# Minibinder against a Limosilactobacillus MerR-family regulator

The target is a MerR-family transcriptional regulator from Limosilactobacillus; the sequence used may be one domain of it. MerR-family proteins are DNA-binding regulators of transcription.

Target sequence: MILIISTQKFGGKAMSSMVNELRRVFFDDRLLITLSELCEASEVSPSQIRYWEKKGYIHSRQNQKNQSHKYTLRTLATVAGIKFYLDQGFTLATAFQKQNQQRDLHQSVKTFMMKRIHDVQEKSNQVEIDLGVVANAPGKRVVAIVDQDGETQLVLREQQN

Starting binder, 76 residues: MSLEDILRRLQSAFNEPAFRALLESFEDFLEAKGKGKKERREAKIKFLKIVVAPFQAFQQFFDEFEKELEREKKNQ

Predicted complex (target, then binder):
């Protein structure tokens, strides 16, 4: 009931439309985040953020005036990653190095998730995720079938649905 | 932390409830654009917090994978 109702709550839009909007937010760096929002979402203090900017570990966007600095989802991910290593007891410099070394892996995973997830459909006891076409199998799509325990099967299906 | 524990955390970050929570928080954020400033900010923060969790899980997984590769090099 709740999951089915949640799908219909998307204002009459199909799940694929929601996924497309989410992809735009992730890929286009369109979502701008204030310092206050960044700090609250990451649980890192404003003084820590200002210091990390001073050290060159993170960057803000400025609109050339004396306007407040804005941040992106990419910056939020970097801040969260640095915090992850700080919480393990590493120094800030080491935490940044570790986060920076994994940045390409994070980008690749983000790109895969956002470009390959085309639709999510709830079924009675599983979720089906449309992962799109396969280059050497025209007319077929890969669908991930995920059960309640998170076990995942990949199947090929005819594209008409 | 064992590799099994790390894999379980990764699975939890991308299981059906977690992905549903991501989509629902994003829908709430989009719908909040027609509401008051406080509601828009609250919806945005909730969405941002949910976005962070999957990347932290991947970061933990790849960090442990790198440690395992270094251990295998020492066993040469």
């Amino acid at each position: 009931m709740i999951l089915i109702i949640s799908t219909q709550k998307f204002g009459g839009k199909a799940m694929s439309s929601m996924v497309n909007e989410l992809r735009r937010v992730f890929f286009d760096d369109r979502l701008l985040i204030t310092l206050s929002e960044l700090c609250e979402a990451s649980e890192v203090s404003p003084s820590q953020i200002r210091y990390w900017e001073k050290k060159g570990y993170i960057h803000s966007r400025q609109n050339q005036k004396n306007q407040s600095h804005k941040y992106t989802l990419r910056t939020l991910a970097t801040v969260a990653g640095i915090k992850f290593y700080l919480d393990q007891g590493f120094t800030l410099a080491t935490a940044f190095q570790k986060q920076n070394q994994q940045r390409d892996l994070h980008q690749s995973v983000k790109t895969f998730m956002m470009k390959r997830i085309h639709d999510v459909q709830e079924k009675s006891n599983q979720v089906e995720i449309d992962l799109g076409v396969v280059a050497n199998a025209p007319g077929k799509r890969v669908v991930a079938i995920v059960d309640q325990d998170g076990e995942t099967q990949l199947v090929l299906r005819e594209q008409q649905n | 932390m064992s590799l099994e524990d790390i894999l379980r955390r990764l699975q939890s970050a991308f299981n059906e409830p977690a992905f549903r929570a991501l989509l629902e928080s994003f829908e709430d954020f989009l719908e909040a654009k027609g509401k008051g400033k406080k509601e828009r900010r609250e919806a945005k923060i909730k969405f941002l917090k949910i976005v962070v969790a999957p990347f932290q899980a991947f970061q933990q997984f790849f960090d442990e994978f790198e440690k395992e590769l270094e251990r295998e090099k020492k066993n040469q």

## The site

Every structure and every outcome on this page was computed with a structure prediction model, by comparing its interface scores between designs; nothing was measured.

In the starting model, two binder helices did most of the work. On helix 2, binder F26 packed on target M18, E21, L22 and V25, while binder L23 reached target F10, M15 and V19. On helix 3, binder R41 and K44 paired with the acidic target residues E40 and E37. Further along, binder L48 packed on target I33, A41 and L76, binder Q59 sat among target G81, F84, Y85, Q99 and H106, and binder F62 packed on target L105 and V109. The site therefore mixed greasy patches with a cluster of negative charge.

Each candidate below carried its mutations on top of the baseline, the best design up to that point.

## R41->G, K49->H, D63->G

All three positions lie on helix 3. In the baseline, R41 made a hydrogen bond to target S36 and a salt bridge with target E40. K49 packed on target A41, and D63 made only slight contact with target Y85, Q88, K98 and Q102.

Binding with R41->G, K49->H and D63->G was predicted to worsen by a large margin, so the baseline stayed as it was. The model gave no reliable placement for this candidate, so its new contacts are unknown. Glycine has no side chain to replace arginine's charge, which may have contributed, but the three mutations were not separated.

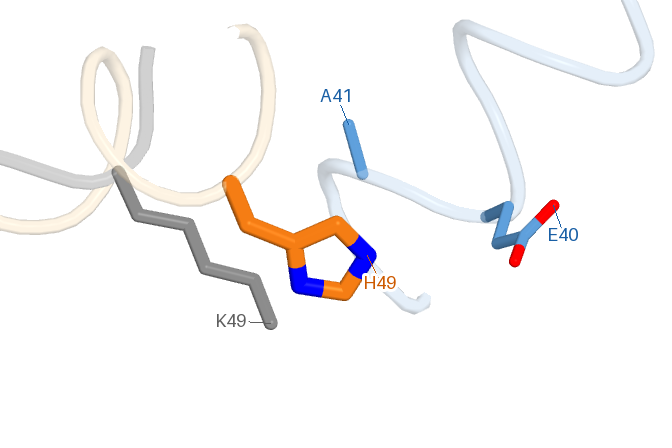
K49->H on the binder, beside target E40 and A41, with the old side chain in gray, the new one in orange and target residues in blue. The close-ups each come from a single predicted structure, whose polar contacts are dashed; the text counts only contacts that most of the models share.

## A18->V, L23->I

Both residues sit on helix 2. A18 had no steady contact with the target, while L23 packed on target F10, M15 and V19.

Put simply, A18->V and L23->I together were predicted to make this binder stick to the target about as tightly as before. The baseline was kept. V18 still had no steady contact, and I23 packed on target M15 alone in a shifted pose. Leucine and isoleucine are similar in size and greasiness, which may be why little changed.

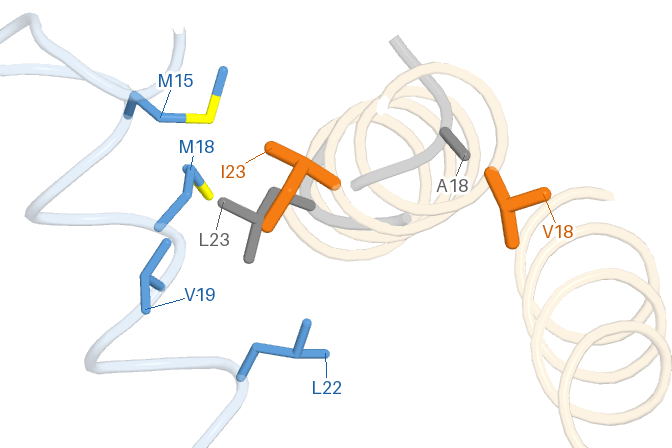
L23->I and A18->V, with the old binder laid onto the new pose, near target M15, M18, V19 and L22.

## E16->L, F19->N, L23->E

This candidate changed three helix 2 positions. E16 brushed target V127, F19 packed on target I117, and L23 packed on target F10, M15 and V19.

Provided E16->L, F19->N and L23->E were all present, the binder's hold on the target was predicted to loosen, and the baseline was not replaced. The pose shifted. L16 made slight contact with target T7, N19 had no steady contact, and E23 only grazed target M18, V19 and L22. Binder L10 gained packing on target M113. A charged glutamate is a poor match for those greasy neighbors, a likely part of the loss, though F19->N also removed a contact.

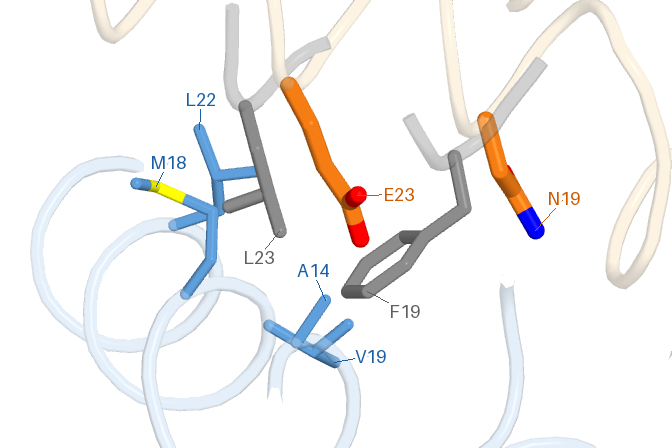
L23->E and F19->N, with the old binder laid onto the new pose, near target A14, M18, V19 and L22.

## F55->N, F62->D

Both phenylalanines are on helix 3. F55 touched target H106 lightly, and F62 packed on target L105 and V109.

Engineered into the baseline, the F55->N and F62->D mutations were predicted to roughly preserve binding to the target. The baseline carried on unchanged. In a shifted pose, N55 had slight contact with target A77, while D62 packed on target H106 and formed a hydrogen bond to it. That polar contact may have offset the lost greasy packing.

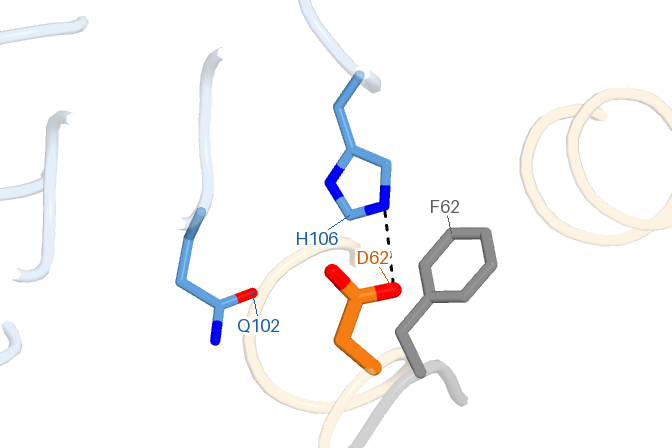
F62->D, with the old binder laid onto the new pose, near target Q102 and H106.

## K49->L, K67->R

K49 packed on target A41 from helix 3, and K67, further along the same helix, barely met target Q88.

The affinity conferred by K49->L and K67->R was predicted to trail that of the baseline by a wide margin, and neither was carried forward. No trustworthy pose came out, so the new contacts cannot be described. K67->R keeps its positive charge, whereas K49->L removes one near the acidic target E40. That makes K49->L the likelier culprit, without proving it.

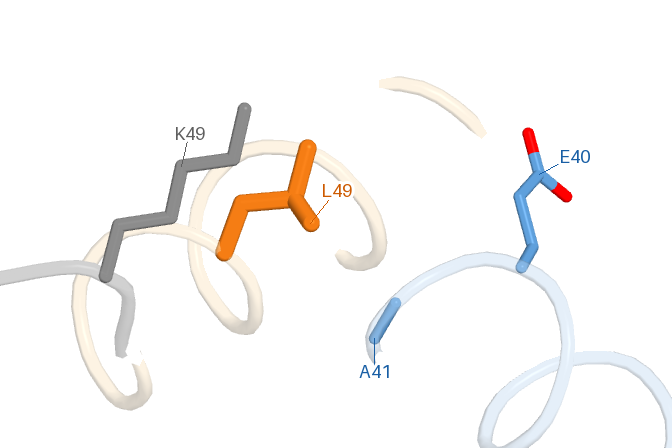
K49->L on the binder, beside target E40 and A41.

## F14->V, N15->Q

These neighbors lie in the loop before helix 2. F14 packed on target M113; N15 had no steady contact.

When F14->V and N15->Q were introduced into the baseline, binding to the target was predicted to hold about steady, and the baseline stayed in place. Neither V14 nor Q15 had a steady contact. The smaller valine gave up the packing on M113, which suggests that this contact contributed little here.

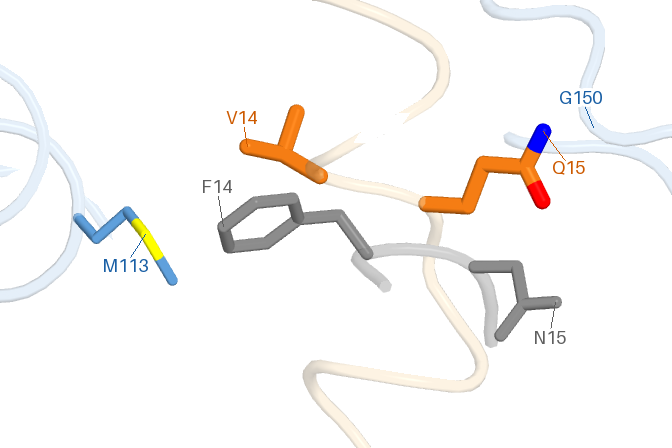
F14->V and N15->Q, near target M113 and G150.

## E16->Q, L30->F

On helix 2, E16 made faint contact with target V127, and L30 packed on target M18.

Binding with E16->Q and L30->F was predicted to hold at about the same level, so the baseline was retained. The pose moved, Q16 lost its faint contact, and F30 still packed on target M18. Phenylalanine is as greasy as the leucine it replaced, which fits the small effect.

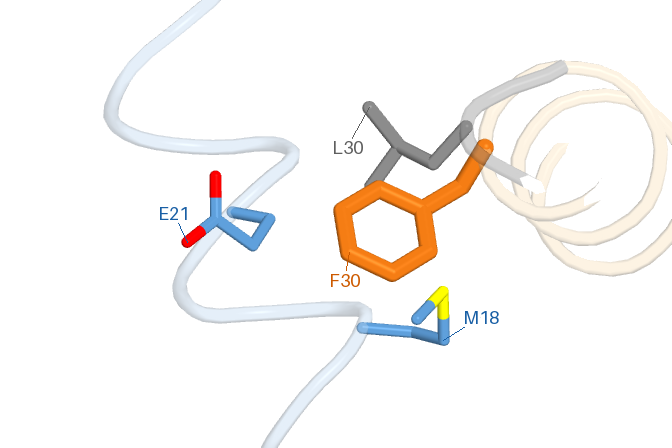
L30->F, with the old binder laid onto the new pose, near target M18 and E21.

## E27->K, F62->M

E27, on helix 2, packed on target F10 and M18. F62, on helix 3, packed on target L105 and V109.

Put simply, E27->K and F62->M were predicted to make this binder stick to the target much as before. The baseline did not change. K27 kept target M18 but lost F10, and M62 packed on target H106, V109 and K110. Elsewhere, binder R8 gained a salt bridge with target E122, F58 packed on target K110, and F61 packed on target M113. Methionine is also nonpolar, which may explain why position 62 tolerated it.

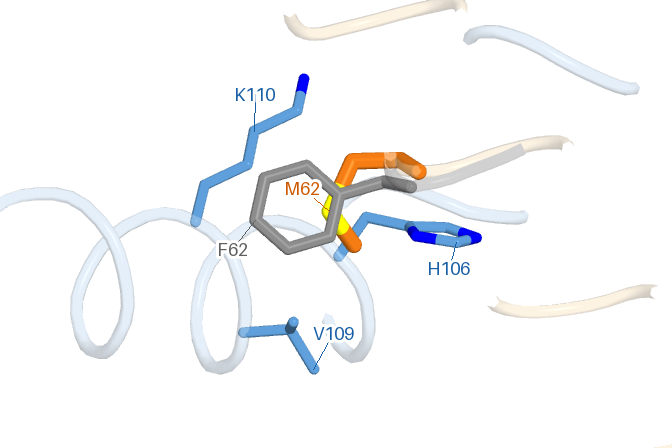
F62->M, with the old binder laid onto the new pose, near target H106, V109 and K110.

## F47->L, E66->L

Both positions are on helix 3. F47 packed on target L22 and L31, while E66 had only marginal contact with target Q102.

Provided F47->L and E66->L were present, the binder's hold on the target was predicted to tighten, and both became part of the baseline. In a shifted pose, L47 had no steady contact, but L66 packed on target L105. Binder M1 gained a backbone hydrogen bond to target R23, L3 packed on target V19, and R9 packed on target F27. Binder L22, E27 and F29 lost packing on target L22, M18 and L31 respectively. The greasy match between L66 and L105 is a plausible source of the gain, but the pair was never split.

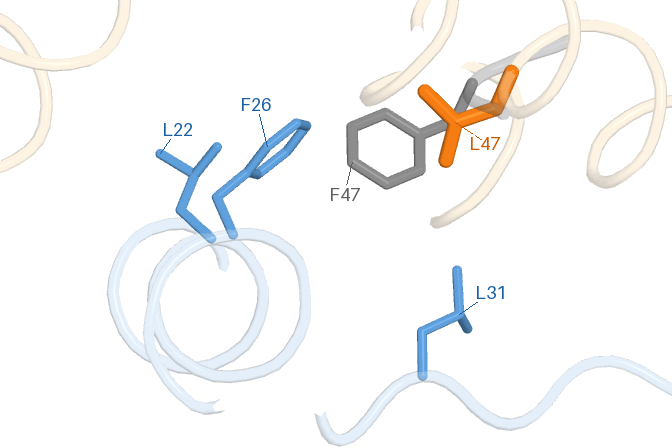
F47->L on the binder, near target L22, F26 and L31.

## P54->F, E68->A

Neither helix 3 residue had a steady contact with the target.

Engineered into the baseline, the P54->F and E68->A mutations were predicted to tighten binding to the target by a large margin, and both were carried forward. F54 and A68 still made no steady contact, so the gain cannot be read from the mutated sites themselves. The pose shifted: binder Q11 now packed on target G150, E16 on V127 and P17 on Q148, while the recent contacts of M1, L3 and R9 disappeared. Proline is usually a poor fit within a helix, so its removal may have helped the binder's own fold.

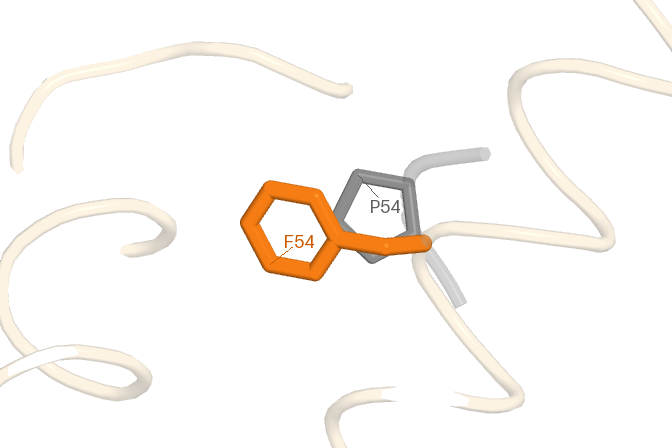
P54->F, with the old binder laid onto the new pose; no target residue is close enough to be drawn.

## L22->M, E24->L, F26->W

All three are on helix 2. In the new baseline, binder L22 grazed target F26, E24 lay near the like-charged target E122, and binder F26 packed on target E21, L22, V25 and F26.

The affinity conferred by L22->M, E24->L and F26->W was predicted to trail that of the baseline, so all three were dropped. M22 packed on target F26, L24 had no steady contact, and W26 kept only target V25. The shifted pose gained binder V51 on target L76, Q56 on F84 and a D63 hydrogen bond to Q102, but lost the contacts of Q11, E16 and P17. Tryptophan's larger ring may have fitted less well, though the mutations were not tested apart.

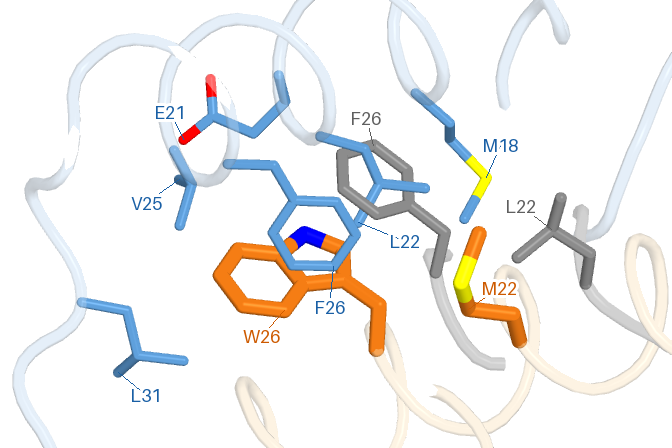
F26->W and L22->M, near target M18, E21, L22, V25, F26 and L31.

## F19->L, L23->I, Q59->I

In this baseline, F19 on helix 2 packed on target V146, and L23 packed on target M15, M18 and E122. Q59 on helix 3 packed on target F84 and Y85, with hydrogen bonds to Y85 and Q102.

When F19->L, L23->I and Q59->I were introduced into the baseline, binding to the target was predicted to improve, and all three were kept. L19 packed on target V127 and V146, and I23 on V120, E122 and V127. I59 packed on target A80, G81 and F84, with a backbone hydrogen bond to Q102. Binder Q11 also gained a hydrogen bond to target E151, E24 packed on E122, and F26 packed on M18, while E16 lost V127. Aliphatic side chains suit the target's valines, a reasonable explanation for part of the gain.

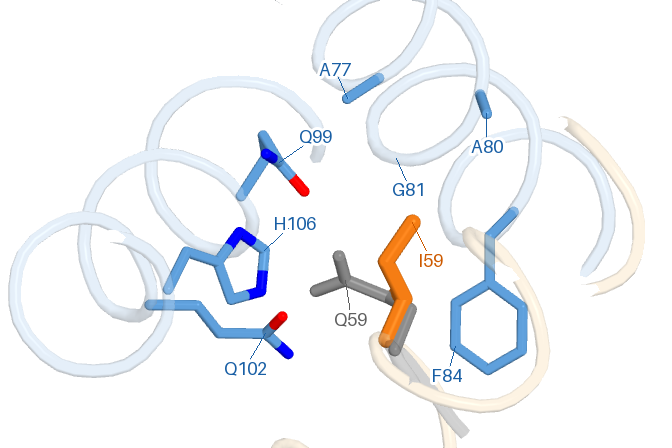
Q59->I on the binder, near target A77, A80, G81, F84, Q99, Q102 and H106.

## R20->I, L30->V

On helix 2, R20 packed on target E122, formed a salt bridge with it, and made hydrogen bonds to the backbone of target K123 and S124. L30 packed on target E21.

Binding with R20->I and L30->V was predicted to worsen, and the baseline stood. I20 had no steady contact; V30 packed on target M18 and E21. Binder F55, Q56 and F58 gained packing on target A80, F84 and H106, while Q11 lost its contacts with G150 and E151. Isoleucine cannot replace arginine's charge opposite E122, the likeliest reason.

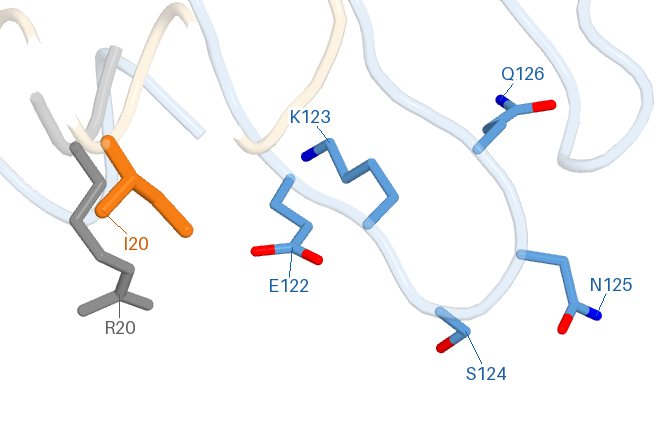
R20->I on the binder, near target E122, K123, S124, N125 and Q126.

## E16->D, E31->D, K49->A

E16 packed on target N125, Q126, D147 and Q148, with a backbone-to-backbone hydrogen bond to D147. E31, also on helix 2, had no steady contact, and K49 on helix 3 packed on target E40 and A41.

Put simply, E16->D, E31->D and K49->A were predicted to make this binder stick to the target less tightly, and none was adopted. D16 and D31 had no steady contact, and A49 only skimmed target A41. The pose shifted: binder V52 gained target S42 and A80, Q56 gained F84, and Q11 lost G150 and E151. Alanine lacks lysine's positive charge near E40, one possible cause among the three changes.

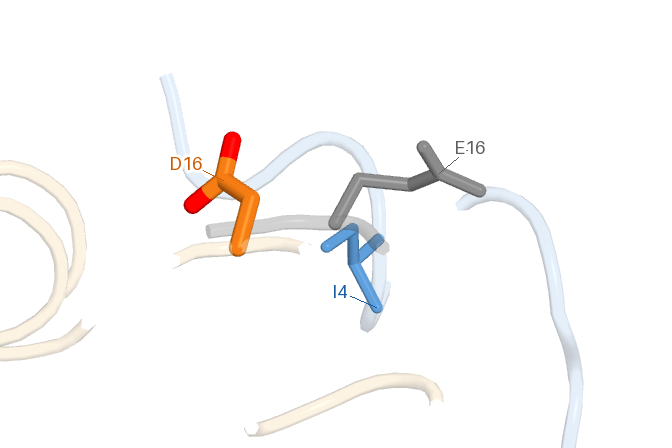
E16->D, with the old binder laid onto the new pose, near target I4.

## R41->H, K49->Q

R41 held a hydrogen bond to target S36 and a salt bridge with target E40. K49 packed on target E40 and A41.

Provided R41->H and K49->Q were present, the binder's hold on the target was predicted to loosen greatly, so the baseline remained. H41 made only light contact with target E37 and E40, and Q49 kept A41 alone. In the shifted pose, binder V52, Q56 and I59 gained packing on target A80, F84 and Y85, but Q11 lost G150 and E151. Weaker positive charge beside the acidic residues probably hurt.

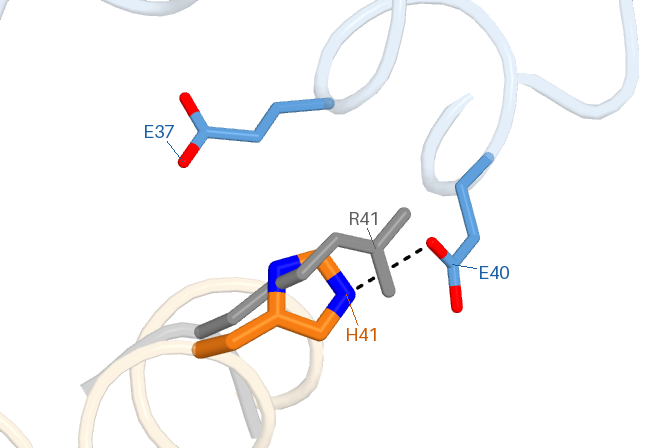
R41->H, with the old binder laid onto the new pose, near target E37 and E40.

## Q11->R, K49->L, Q56->I

Q11, on helix 1, packed on target G150 and E151 and made a hydrogen bond to E151. K49 packed on target E40 and A41, and Q56 lightly met target A80 and F84.

Engineered into the baseline, the Q11->R, K49->L and Q56->I mutations were predicted to loosen binding to the target by a large margin, and they were discarded. With no dependable pose, the new contacts are unknown. The loss of lysine's charge near E40 is again a plausible factor, but the trio leaves it unproven.

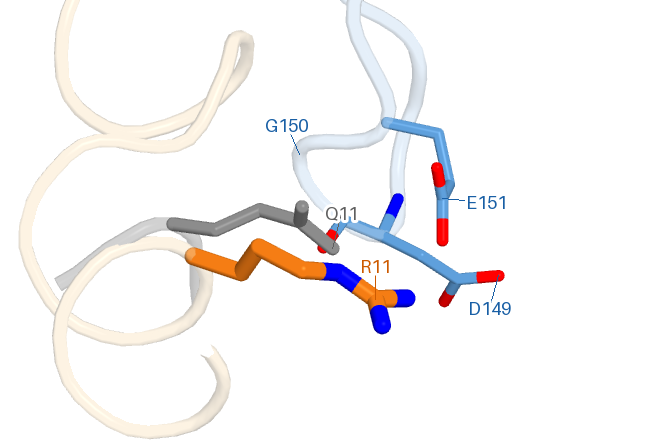
Q11->R, with the variant laid onto the earlier design's pose, near target D149, G150 and E151.

## The best design

The overall best carried F19->L, L23->I, F47->L, P54->F, Q59->I, E66->L and E68->A, and was predicted to bind far better than the starting design.

Final binder: MSLEDILRRLQSAFNEPALRALIESFEDFLEAKGKGKKERREAKIKLLKIVVAFFQAFIQFFDEFLKALEREKKNQ

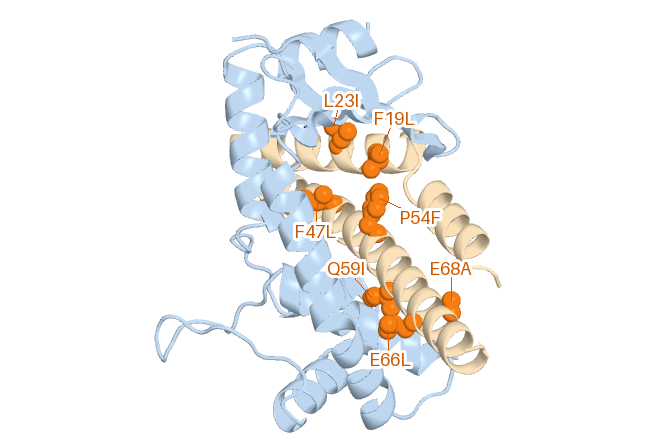
The whole final complex, with the target in pale blue, the binder in pale orange and the side chains that differ from the start as orange spheres.

## What this target wants from a binder

The predictions favor positive charge on helix 3 facing target E37 and E40. R41 and K44 form salt bridges there, and K49 packs against E40. Every candidate that replaced K49, whether with H, L, A or Q, was predicted to be worse, and both that replaced R41 were far worse. Other mutations always came along, and R41 never changed without K49, so the share of each is uncertain.

On helix 2, they favor arginine at position 20, opposite target E122, and aliphatic side chains at 19 and 23, facing target V120, V127 and V146. Polar N19 and charged E23 appeared together in a worse candidate. L23->I made little difference in the early pose and came with a gain only in the later one, so its value seems to depend on the pose.

Nonpolar residues at 59 and 66 also look favorable, against target A80, G81 and F84 and against L105, though each arrived with partners. F26 is best left alone, since the candidate with tryptophan there was worse. Position 62 was more forgiving: D and M both held in the starting design, but neither was tried in the final pose.

Contacts do not tell the whole story. P54->F and E68->A touched nothing on the target, yet came with a large predicted gain. The main things to avoid are removing positive charge beside E37, E40 and E122, and placing polar or acidic groups against the greasy patches.